Q: The target is a Lentzea protein annotated as glycosyl hydrolase family 20, domain 2: MAVRRHDKEPRRRTGQFLLCKGMDIRTIGNAGEAAKLLRRHVHEETGIVLGNSPDGVVMVTHEPAMRGLGEDGYALLVSPNAIMLRAATPAGLLHGVEQLRRLLSPGGRVPAVDLTHLTAPAVAPAWM

The starting binder is a nanobody: QVQLVESGGGLVQAGGSLRLSCAASGFPISDSDNRWYRQAPGKEREWVAAITRGEGSTYYADSVKGRFTISRDNAKNTVYLQMNSLKPEDTAVYYCNVKLRLNLLDSDSYWGQGTQVTVSA

Co-folded model of the target and the binder:
């Protein structure tokens, strides 16, 4: 059975990010599935269709070096200028995308936050 | 217990008007972001309009802007969608959605059962 917990209190920061038509998602590493889900959530919540661009200010980064977050952990930073979602695994990115959906208001507003979600590893399958 | 009941759908000729209602119980409607969606047969669900909690800022999809108006009556705990100048393309099941913020990170999303709007040519 997997045990999940939050090790840090999330921090609301000053301001908010505003999603607008014409904005793009930038992906780094194995982040394509997370970006697809994020695009779908934003469209469902606001009607805005985000594109893809290496210059996008909505950044979704698969960053294996962040192993300390655990298998399902992520770091989400929202500032007035950018959204940055980082995780060590594609699964962690998907969890971060779901968290971002919960923050998203009509009109495309996302409150500025600095959030680190840490998880413990799941119990290994018996065949391993 | 949170409940949402949509009403006001029906059959109307092109150019006509309908007013949809979404009556909420179990929480104050003013504490939630409220949205209307619609889904035509064989198509993906489409966001139509939204009104924010508190101040009540409103937002619309381009396809309905100028023809539809979302509003909220806090005393009746009800969200409305006034649909004017209806077109056959507006034919769909319309759904009310409520997103209730529980704390900084968490929100719950609730859906009504839907109400059919049919616009004949």
């Amino acid at each position: 059975m997997a045990v999940r917990r939050h090790d840090k209190e999330p921090r609301r920061r000053t301001g908010q990010f505003l999603l607008c038509k014409g904005m793009d998602i930038r992906t780094i590493g194995n982040a394509g599935e997370a970006a697809k889900l994020l695009r779908r959530h934003v469209h469902e919540e606001t009607g805005i269709v985000l594109g893809n661009s290496p210059d996008g200010v909505v950044m979704v980064t698969h960053e294996p070096a962040m192993r300390g977050l655990g298998e399902d952990g992520y770091a989400l930073l929202v500032s007035p200028n950018a959204i940055m979602l980082r995780a060590a695994t594609p699964a962690g990115l998907l969890h971060g995308v779901e968290q971002l959906r919960r923050l998203l208001s009509p009109g495309g507003r996302v409150p500025a936050v600095d959030l680190t979600h840490l998880t413990a590893p799941a119990v290994a399958p018996a065949w391993m | 217990q949170v409940q949402l009941v949509e009403s006001g759908g029906g059959l109307v000729q092109a150019g006509g008007s309908l007013r949809l209602s979404c009556a909420a119980s179990g929480f104050p409607i003013s504490d939630s972001d409220n949205r209307w969606y619609r889904q035509a047969p064989g198509k993906e669900r489409e966001w139509v309009a939204a009104i924010t909690r508190g101040e009540g800022s409103t937002y619309y999809a381009d396809s309905v802007k100028g023809r539809f108006t979302i509003s909220r009556d806090n005393a009746k705990n009800t969200v409305y969608l006034q649909m004017n100048s209806l077109k056959p393309e507006d034919t769909a099941v319309y759904y009310c959605n409520v997103k209730l913020r529980l704390n900084l990170l968490d929100s719950d999303s609730y859906w009504g059962q839907g109400t059919q709007v049919t616009v004949s040519a």

Where do they meet?

A: All structures and binding effects here are computed predictions, not measurements. Numbering runs sequentially along each chain, without an antibody scheme, and residues belong to the binder unless marked as the target's.

Target Pro106, in a loop, sits against Asp33 and Arg35 of the first binding loop, CDR1, and Ala50, Thr52 and Tyr59 of CDR2. Arg35 and CDR3's Lys99 form salt bridges with Glu45 on a target helix, while framework residues Tyr37 and Trp47 touch its neighbours. Further along CDR3, Leu104 and Leu105 lie against target Pro10.

Q: Can I order tyrosine 59 to leucine with leucine 104 to aspartate without expecting to lose binding?

A: No, binding is predicted to drop, so the starting design remains the baseline. Tyr59 rests on target Pro106 and Gly107, and Leu104 on target Pro10 and Arg12. The candidate has no reliable pose, so lost packing is only a possible cause.

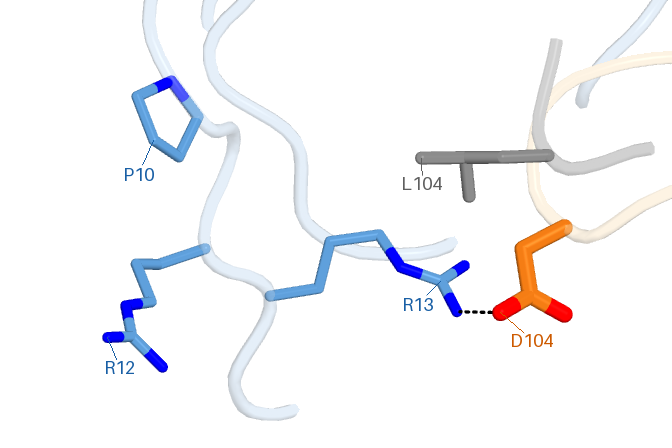
Leucine 104 to aspartate, with the old side chain gray, the new one orange, and target Pro10, Arg12 and Arg13 blue. Throughout, dashed lines are the polar contacts of just the one model drawn; some don't hold up in repeat predictions, and the text doesn't count them.

Q: What do arginine 35 to tyrosine and leucine 105 to aspartate do to predicted affinity?

A: They reduce it sharply in the model, which cannot place this candidate confidently. Tyrosine cannot reproduce Arg35's salt bridge to target Glu45, and aspartate brings charge where Leu105 meets the target's nonpolar Pro10 and Leu115. Either could be costly.

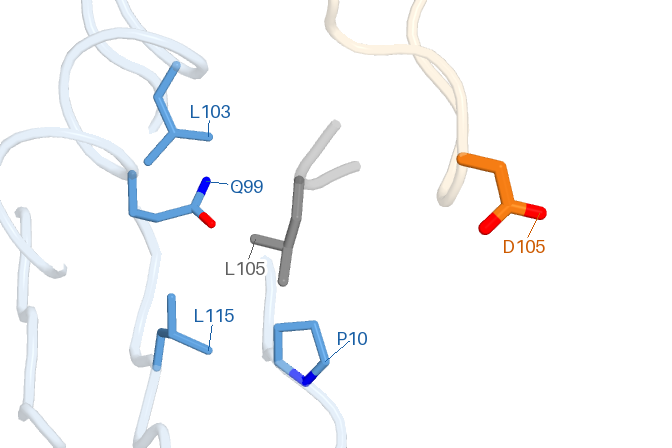
Leucine 105 to aspartate, overlaid on the earlier pose beside target Pro10, Gln99, Leu103 and Leu115.

Q: What's the verdict on threonine 52 to histidine with leucine 104 to glutamate?

A: Favorable: much stronger predicted binding, making this the new baseline. His52 keeps threonine's contact with target Pro106 and also reaches target Arg109. Glu104 gives up leucine's packing and only grazes target Leu103. Elsewhere, Arg53 and Ser57 gain hydrogen bonds to target Ser105 and Arg109, respectively. A broader CDR2 grip may explain the gain, though neither substitution is tested alone.

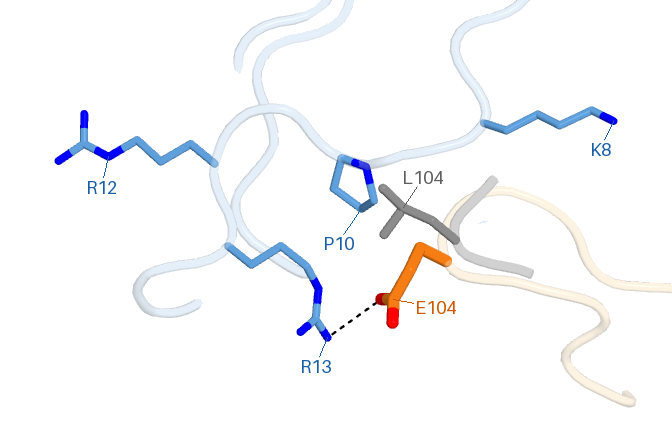
Leucine 104 to glutamate, with target Lys8, Pro10, Arg12 and Arg13.

Q: Should histidine 52 to serine plus arginine 53 to valine count as a predicted gain in binding?

A: No, as a predicted loss. Ser52 touches target Pro106 but not target Arg109, and valine drops Arg53's hydrogen bond to target Ser105. Glu55, Ser57 and Tyr59 also lose their links to target Arg109, suggesting that these CDR2 contacts depend on one another.

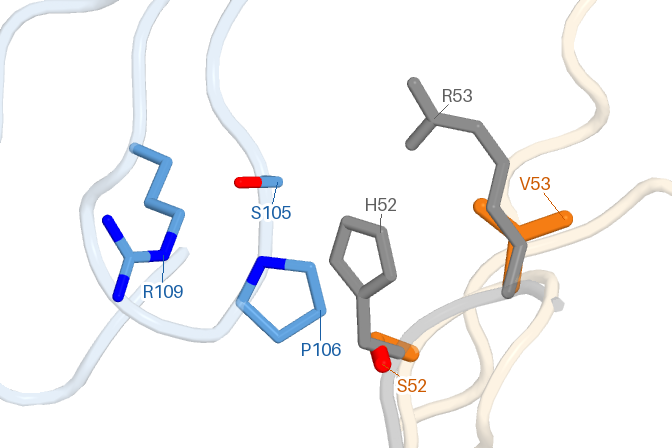
Histidine 52 to serine and arginine 53 to valine, with target Ser105, Pro106 and Arg109.

Q: Statement: alanine 50 to proline, tyrosine 59 to phenylalanine, lysine 99 to arginine and serine 107 to proline would together impair recognition. True?

A: True, predicted recognition suffers badly, and no dependable pose emerges. In the baseline, Lys99 bonds to the backbone of target Arg101 and Leu104, Ser107 to that of target Arg102, and Tyr59 to target Arg109. A bulkier cation and two missing hydroxyls could disrupt these hydrogen bonds, and the prolines could distort the binder's backbone.

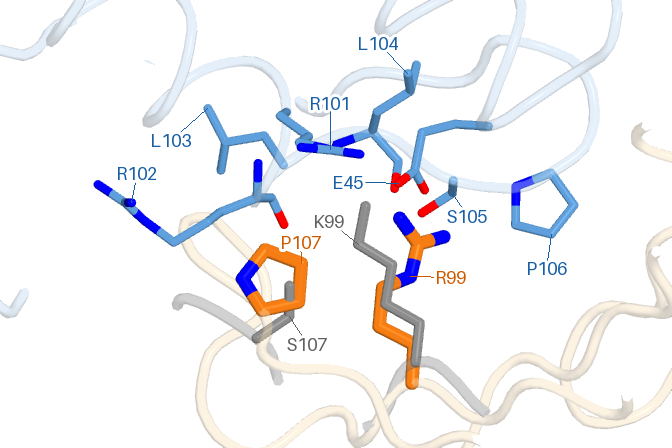
Lysine 99 to arginine and serine 107 to proline, overlaid on the earlier pose near target Glu45 and Arg101 through Pro106.

Q: True or false: with glutamate 55 to aspartate and arginine 101 to tyrosine, modelled binding is less tight than the baseline's.

A: False; it is predicted to be tighter, and both substitutions carry forward. The shorter Asp55 keeps the salt bridge to target Arg109, although Ser57 loses its bond there. Arg101 hydrogen-bonds to the backbone of target Arg102, whereas Tyr101 bonds to target Ser105 and the backbone of target Leu104. A neutral ring may suit this arginine-rich stretch better than another positive charge.

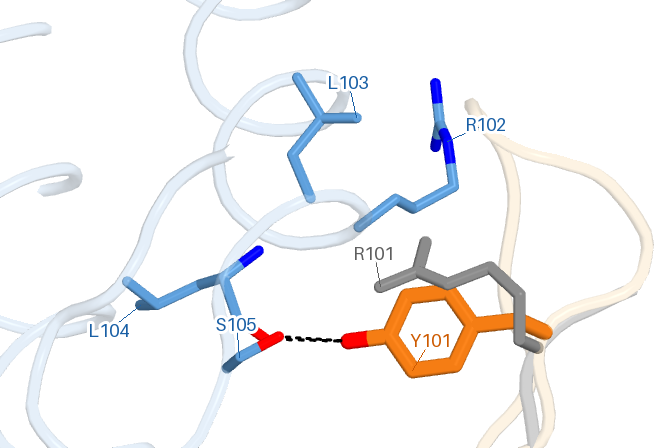
Arginine 101 to tyrosine, beside target Arg102 through Ser105.

Q: Can I order glycine 54 to glutamate with leucine 105 to isoleucine without worry?

A: Yes, predicted binding holds steady, though the baseline stays as it is. Glu54 adds a salt bridge to target Arg109, and Ile105 trades target Val113 for target Leu103. However, Asp33, Arg53 and Tyr101 lose hydrogen bonds to target Ser105 while His52 gains one, so gains and losses may cancel.

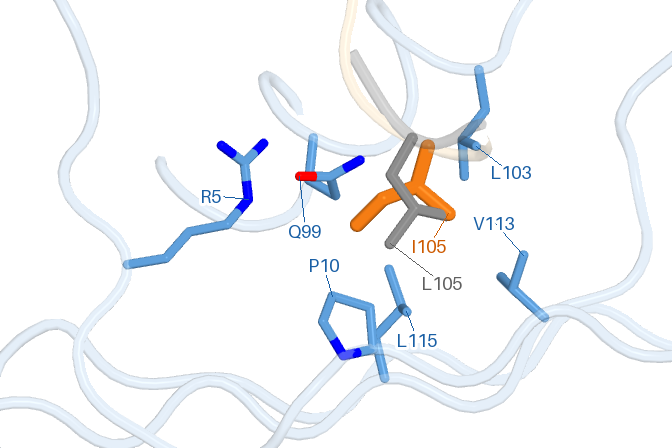
Leucine 105 to isoleucine, among target Pro10, Gln99, Leu103, Val113 and Leu115.

Q: What happens to computed affinity with tyrosine 59 to tryptophan and serine 107 to aspartate?

A: It is predicted to fall steeply. Tryptophan lacks the hydroxyl with which Tyr59 probably bonds to target Arg109, and aspartate cannot donate a hydrogen bond to the backbone of target Arg102 as serine can. Without a trustworthy pose, both explanations are inferences.

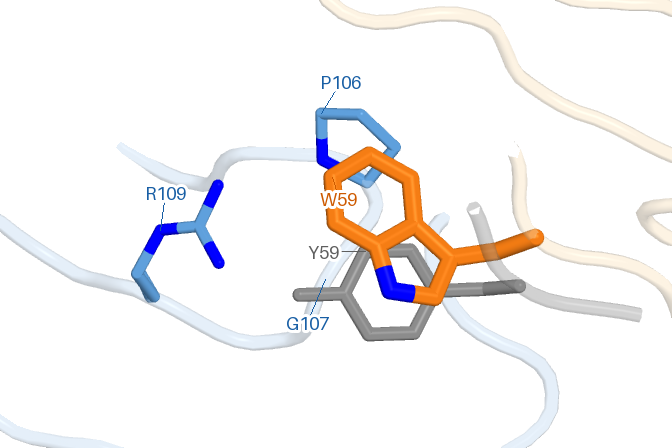
Tyrosine 59 to tryptophan, with target Pro106, Gly107 and Arg109.

Q: What's the verdict on serine 32 to alanine, glutamate 104 to leucine, leucine 105 to valine and aspartate 108 to lysine?

A: Indifferent: no real change in predicted binding, so none is kept. Positions 32 and 108 make no lasting contact before or after. Leu104 adds target Pro10 to glutamate's contact with target Arg12. Val105 keeps the backbone bond to target Gln99 and touches target Pro10 and Leu103, but no longer reaches target Val113 or Leu115.

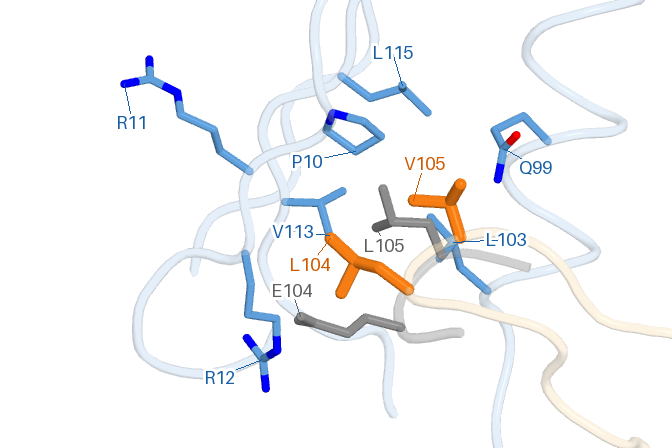
Leucine 105 to valine and glutamate 104 to leucine, near target Pro10, Arg12, Gln99 and Leu103.

Q: Is histidine 52 to alanine with tyrosine 101 to arginine expected to gain binding?

A: No, it loses a great deal in the prediction. Ala52 keeps target Pro106 but loses target Arg109, as does Asp55. Arg101 merely brushes the stretch where tyrosine forms hydrogen bonds, and Asp33 and Arg53 let go of target Ser105. The damage appears to spread across all three loops.

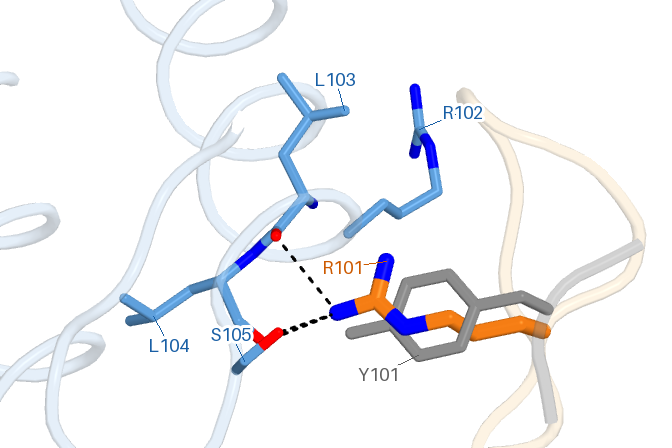
Tyrosine 101 to arginine, beside target Arg102 through Ser105.

Q: Statement: aspartate 55 to lysine, tyrosine 101 to phenylalanine, leucine 105 to proline and aspartate 106 to asparagine would impair recognition. True?

A: True, modelled recognition is far poorer. The salt bridges from Asp55 to target Arg109 and from Asp106 to target Arg102 disappear, and Phe101 makes only glancing contact. Pro105, which has no backbone amide hydrogen, loses the bond to target Gln99. The blame cannot be divided among them.

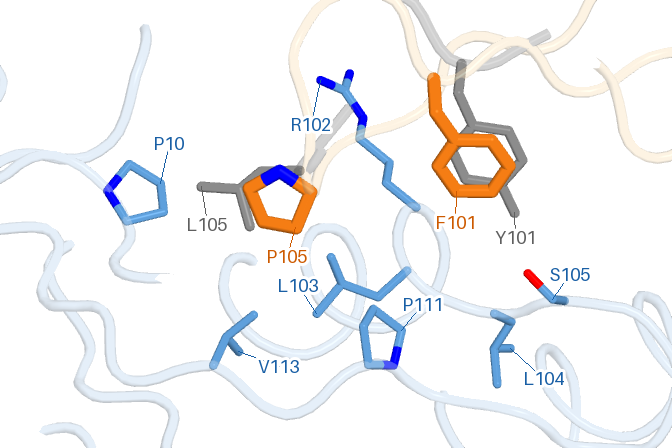
Leucine 105 to proline and tyrosine 101 to phenylalanine, with target Pro10, Arg102 through Ser105, and Val113.

Q: True or false: asparagine 34 to lysine, tyrosine 101 to phenylalanine, asparagine 103 to serine and leucine 105 to isoleucine give weaker predicted binding than the baseline.

A: False; predicted binding is tighter, and this becomes the baseline. Phe101 exchanges tyrosine's hydrogen bonds for packing against target Leu103. Ile105 also reaches that leucine, while keeping target Pro10, Leu115 and the backbone bond to target Gln99. A shared hydrophobic patch is a plausible reason. Positions 34 and 103 have no stable target contact either way, but could act indirectly.

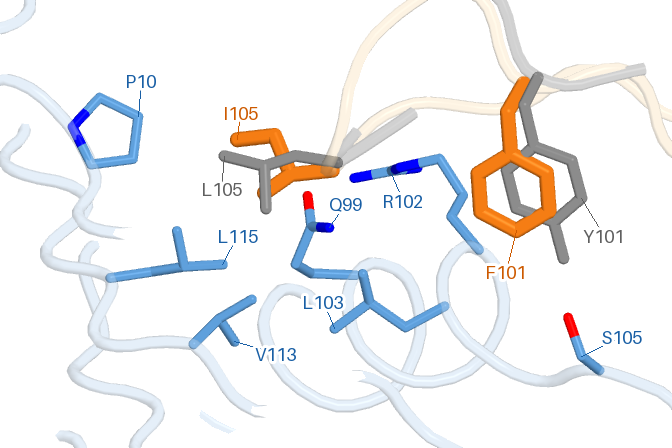
Leucine 105 to isoleucine and tyrosine 101 to phenylalanine, with target Pro10, Gln99, Leu103 and Leu115.

Q: Can I order histidine 52 to serine with phenylalanine 101 to histidine and expect to keep binding?

A: No, the prediction is a drop. Ser52 lacks histidine's packing and hydrogen bond with target Arg109, and the more polar His101 gives up the contact with target Leu103. Either loss may matter.

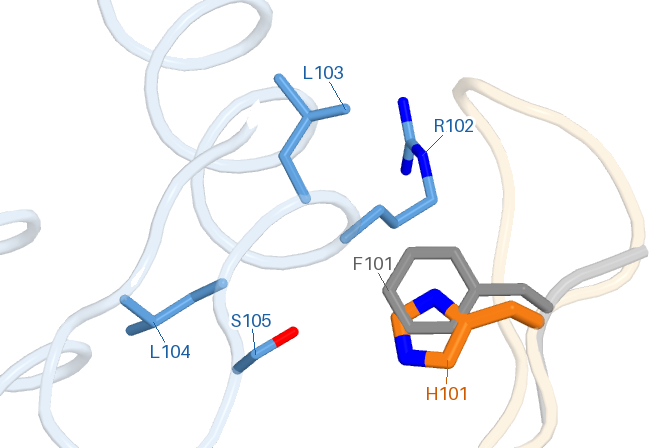
Phenylalanine 101 to histidine, beside target Arg102 through Ser105.

Q: What do aspartate 55 to glutamate, tyrosine 59 to isoleucine, phenylalanine 101 to tryptophan and serine 107 to glycine do?

A: They greatly reduce computed affinity. Ile59 loses tyrosine's hydrogen bond to target Arg109, and Asp33 separates from target Ser105. Yet Glu55 keeps the salt bridge, Trp101 still meets target Leu103, and Gly107 bonds to target Arg102 through its backbone. The contacts do not fully explain so large a fall.

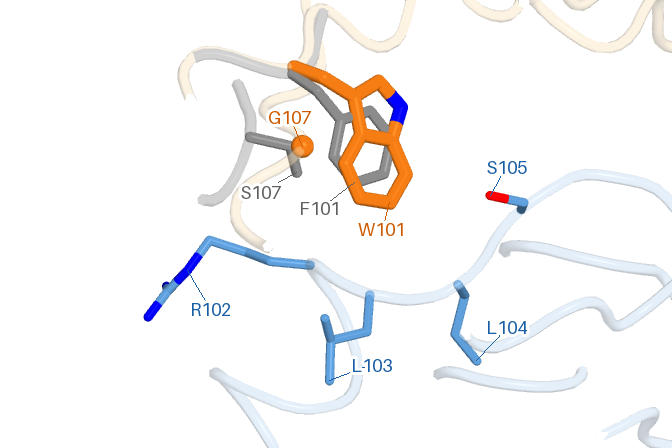
Phenylalanine 101 to tryptophan and serine 107 to glycine, along target Arg102 through Ser105.

Q: And the verdict on histidine 52 to alanine with serine 107 to threonine?

A: Unfavorable: weaker predicted binding. Thr107 preserves the bond to the backbone of target Arg102 and adds packing, but Asp106 loses its salt bridge to that residue. Ala52 no longer reaches target Arg109, and Arg53 releases target Ser105. Those losses seem to outweigh the new contacts.

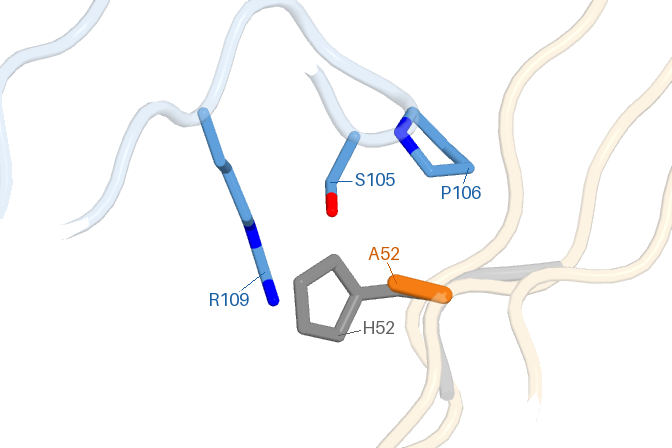
Histidine 52 to alanine, with target Ser105, Pro106 and Arg109.

Q: Should proline 28 to threonine, serine 30 to isoleucine, histidine 52 to serine and phenylalanine 101 to histidine be considered a gain?

A: No, this candidate is expected to lose binding. Positions 28 and 30 form no persistent target contact in either version. Ser52 and His101 again forfeit target Arg109 and Leu103, respectively, and the CDR1 substitutions do not rescue the pair.

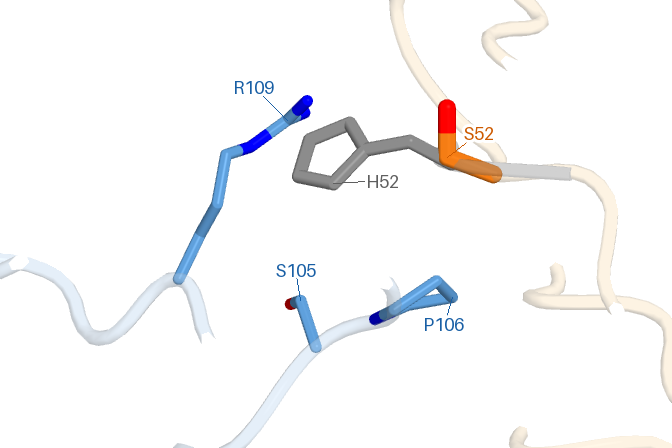
Histidine 52 to serine, with target Ser105, Pro106 and Arg109.

Q: Statement: isoleucine 51 to methionine, histidine 52 to glutamate, tyrosine 59 to histidine and isoleucine 105 to glutamate would impair recognition. True?

A: True, and the predicted loss is large. Position 51 hardly engages the target. Glu52 gains a salt bridge to target Arg109, but His59 loses tyrosine's bond there, and Asp33 and Arg53 lose target Ser105. Glu105 keeps its backbone bond but leaves target Pro10 and Leu103, a nonpolar surface that probably suits a charge poorly.

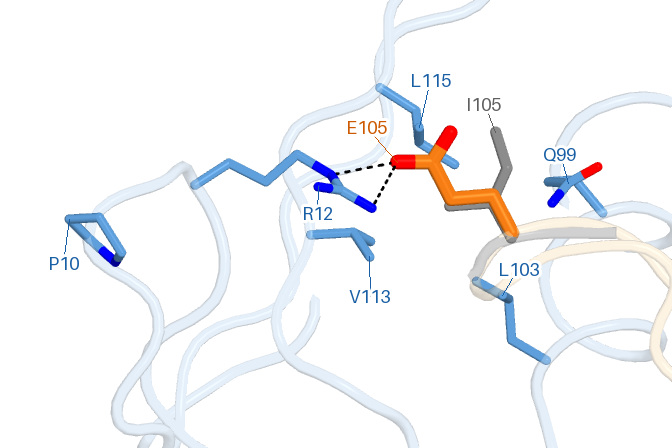
Isoleucine 105 to glutamate, among target Pro10, Gln99, Leu103 and Leu115.

Q: True or false: aspartate 33 to glutamate, arginine 35 to leucine, phenylalanine 101 to tyrosine and serine 107 to aspartate weaken modelled binding relative to the baseline.

A: True, it is predicted to be much weaker, with no credible pose. Tyr101 is tolerated in an earlier baseline, so suspicion falls more on the others. Leucine cannot form Arg35's salt bridge to target Glu45, Asp107 lacks serine's hydroxyl, and the longer Glu33 may fit poorly against target Ser105 and Pro106.

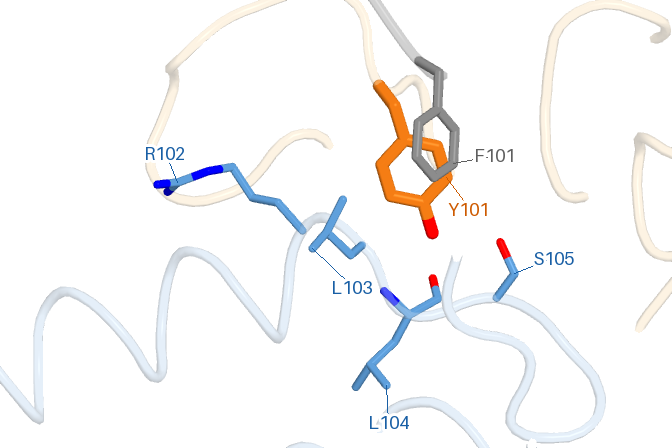
Phenylalanine 101 to tyrosine, overlaid on the earlier pose beside target Arg102 through Ser105.

Q: Which design comes out best overall?

A: The current baseline, predicted to bind far better than the start: QVQLVESGGGLVQAGGSLRLSCAASGFPISDSDKRWYRQAPGKEREWVAAIHRGDGSTYYADSVKGRFTISRDNAKNTVYLQMNSLKPEDTAVYYCNVKLFLSEIDSDSYWGQGTQVTVSA

It carries Lys34, His52, Asp55, Phe101, Ser103, Glu104 and Ile105. Its interface is modelled with confidence, although framework Glu44 lies near the like charge of the target's own Glu44.

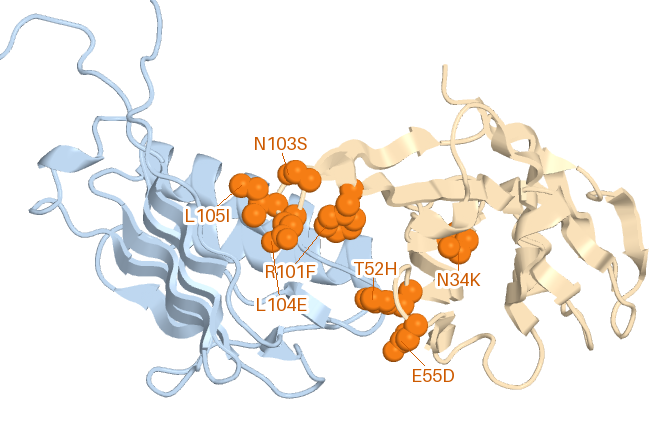
The whole final complex, with the target pale blue, the binder pale orange, and side chains that differ from the start as orange spheres.

Q: What does this target want from a binder?

A: Substitutions always come in groups here, so individual preferences are inferred. The predictions favor matched charges: Arg35 and Lys99 against target Glu45, Asp55 against target Arg109, and Asp106 against target Arg102. They favor His52 and Tyr59, rings that both cover target Pro106 and hydrogen-bond to target Arg109, with Asp33 and Arg53 holding target Ser105.

In CDR3, they favor phenylalanine or tyrosine at 101, a branched hydrophobic residue at 105, and serine at 107 to bond with the target's backbone. The best combination sets Phe101 and Ile105 together against target Leu103. Position 104 accepts glutamate or leucine.

The predictions argue against shrinking His52, replacing Arg35 or Tyr59, and putting an acid or proline at 105 or 107.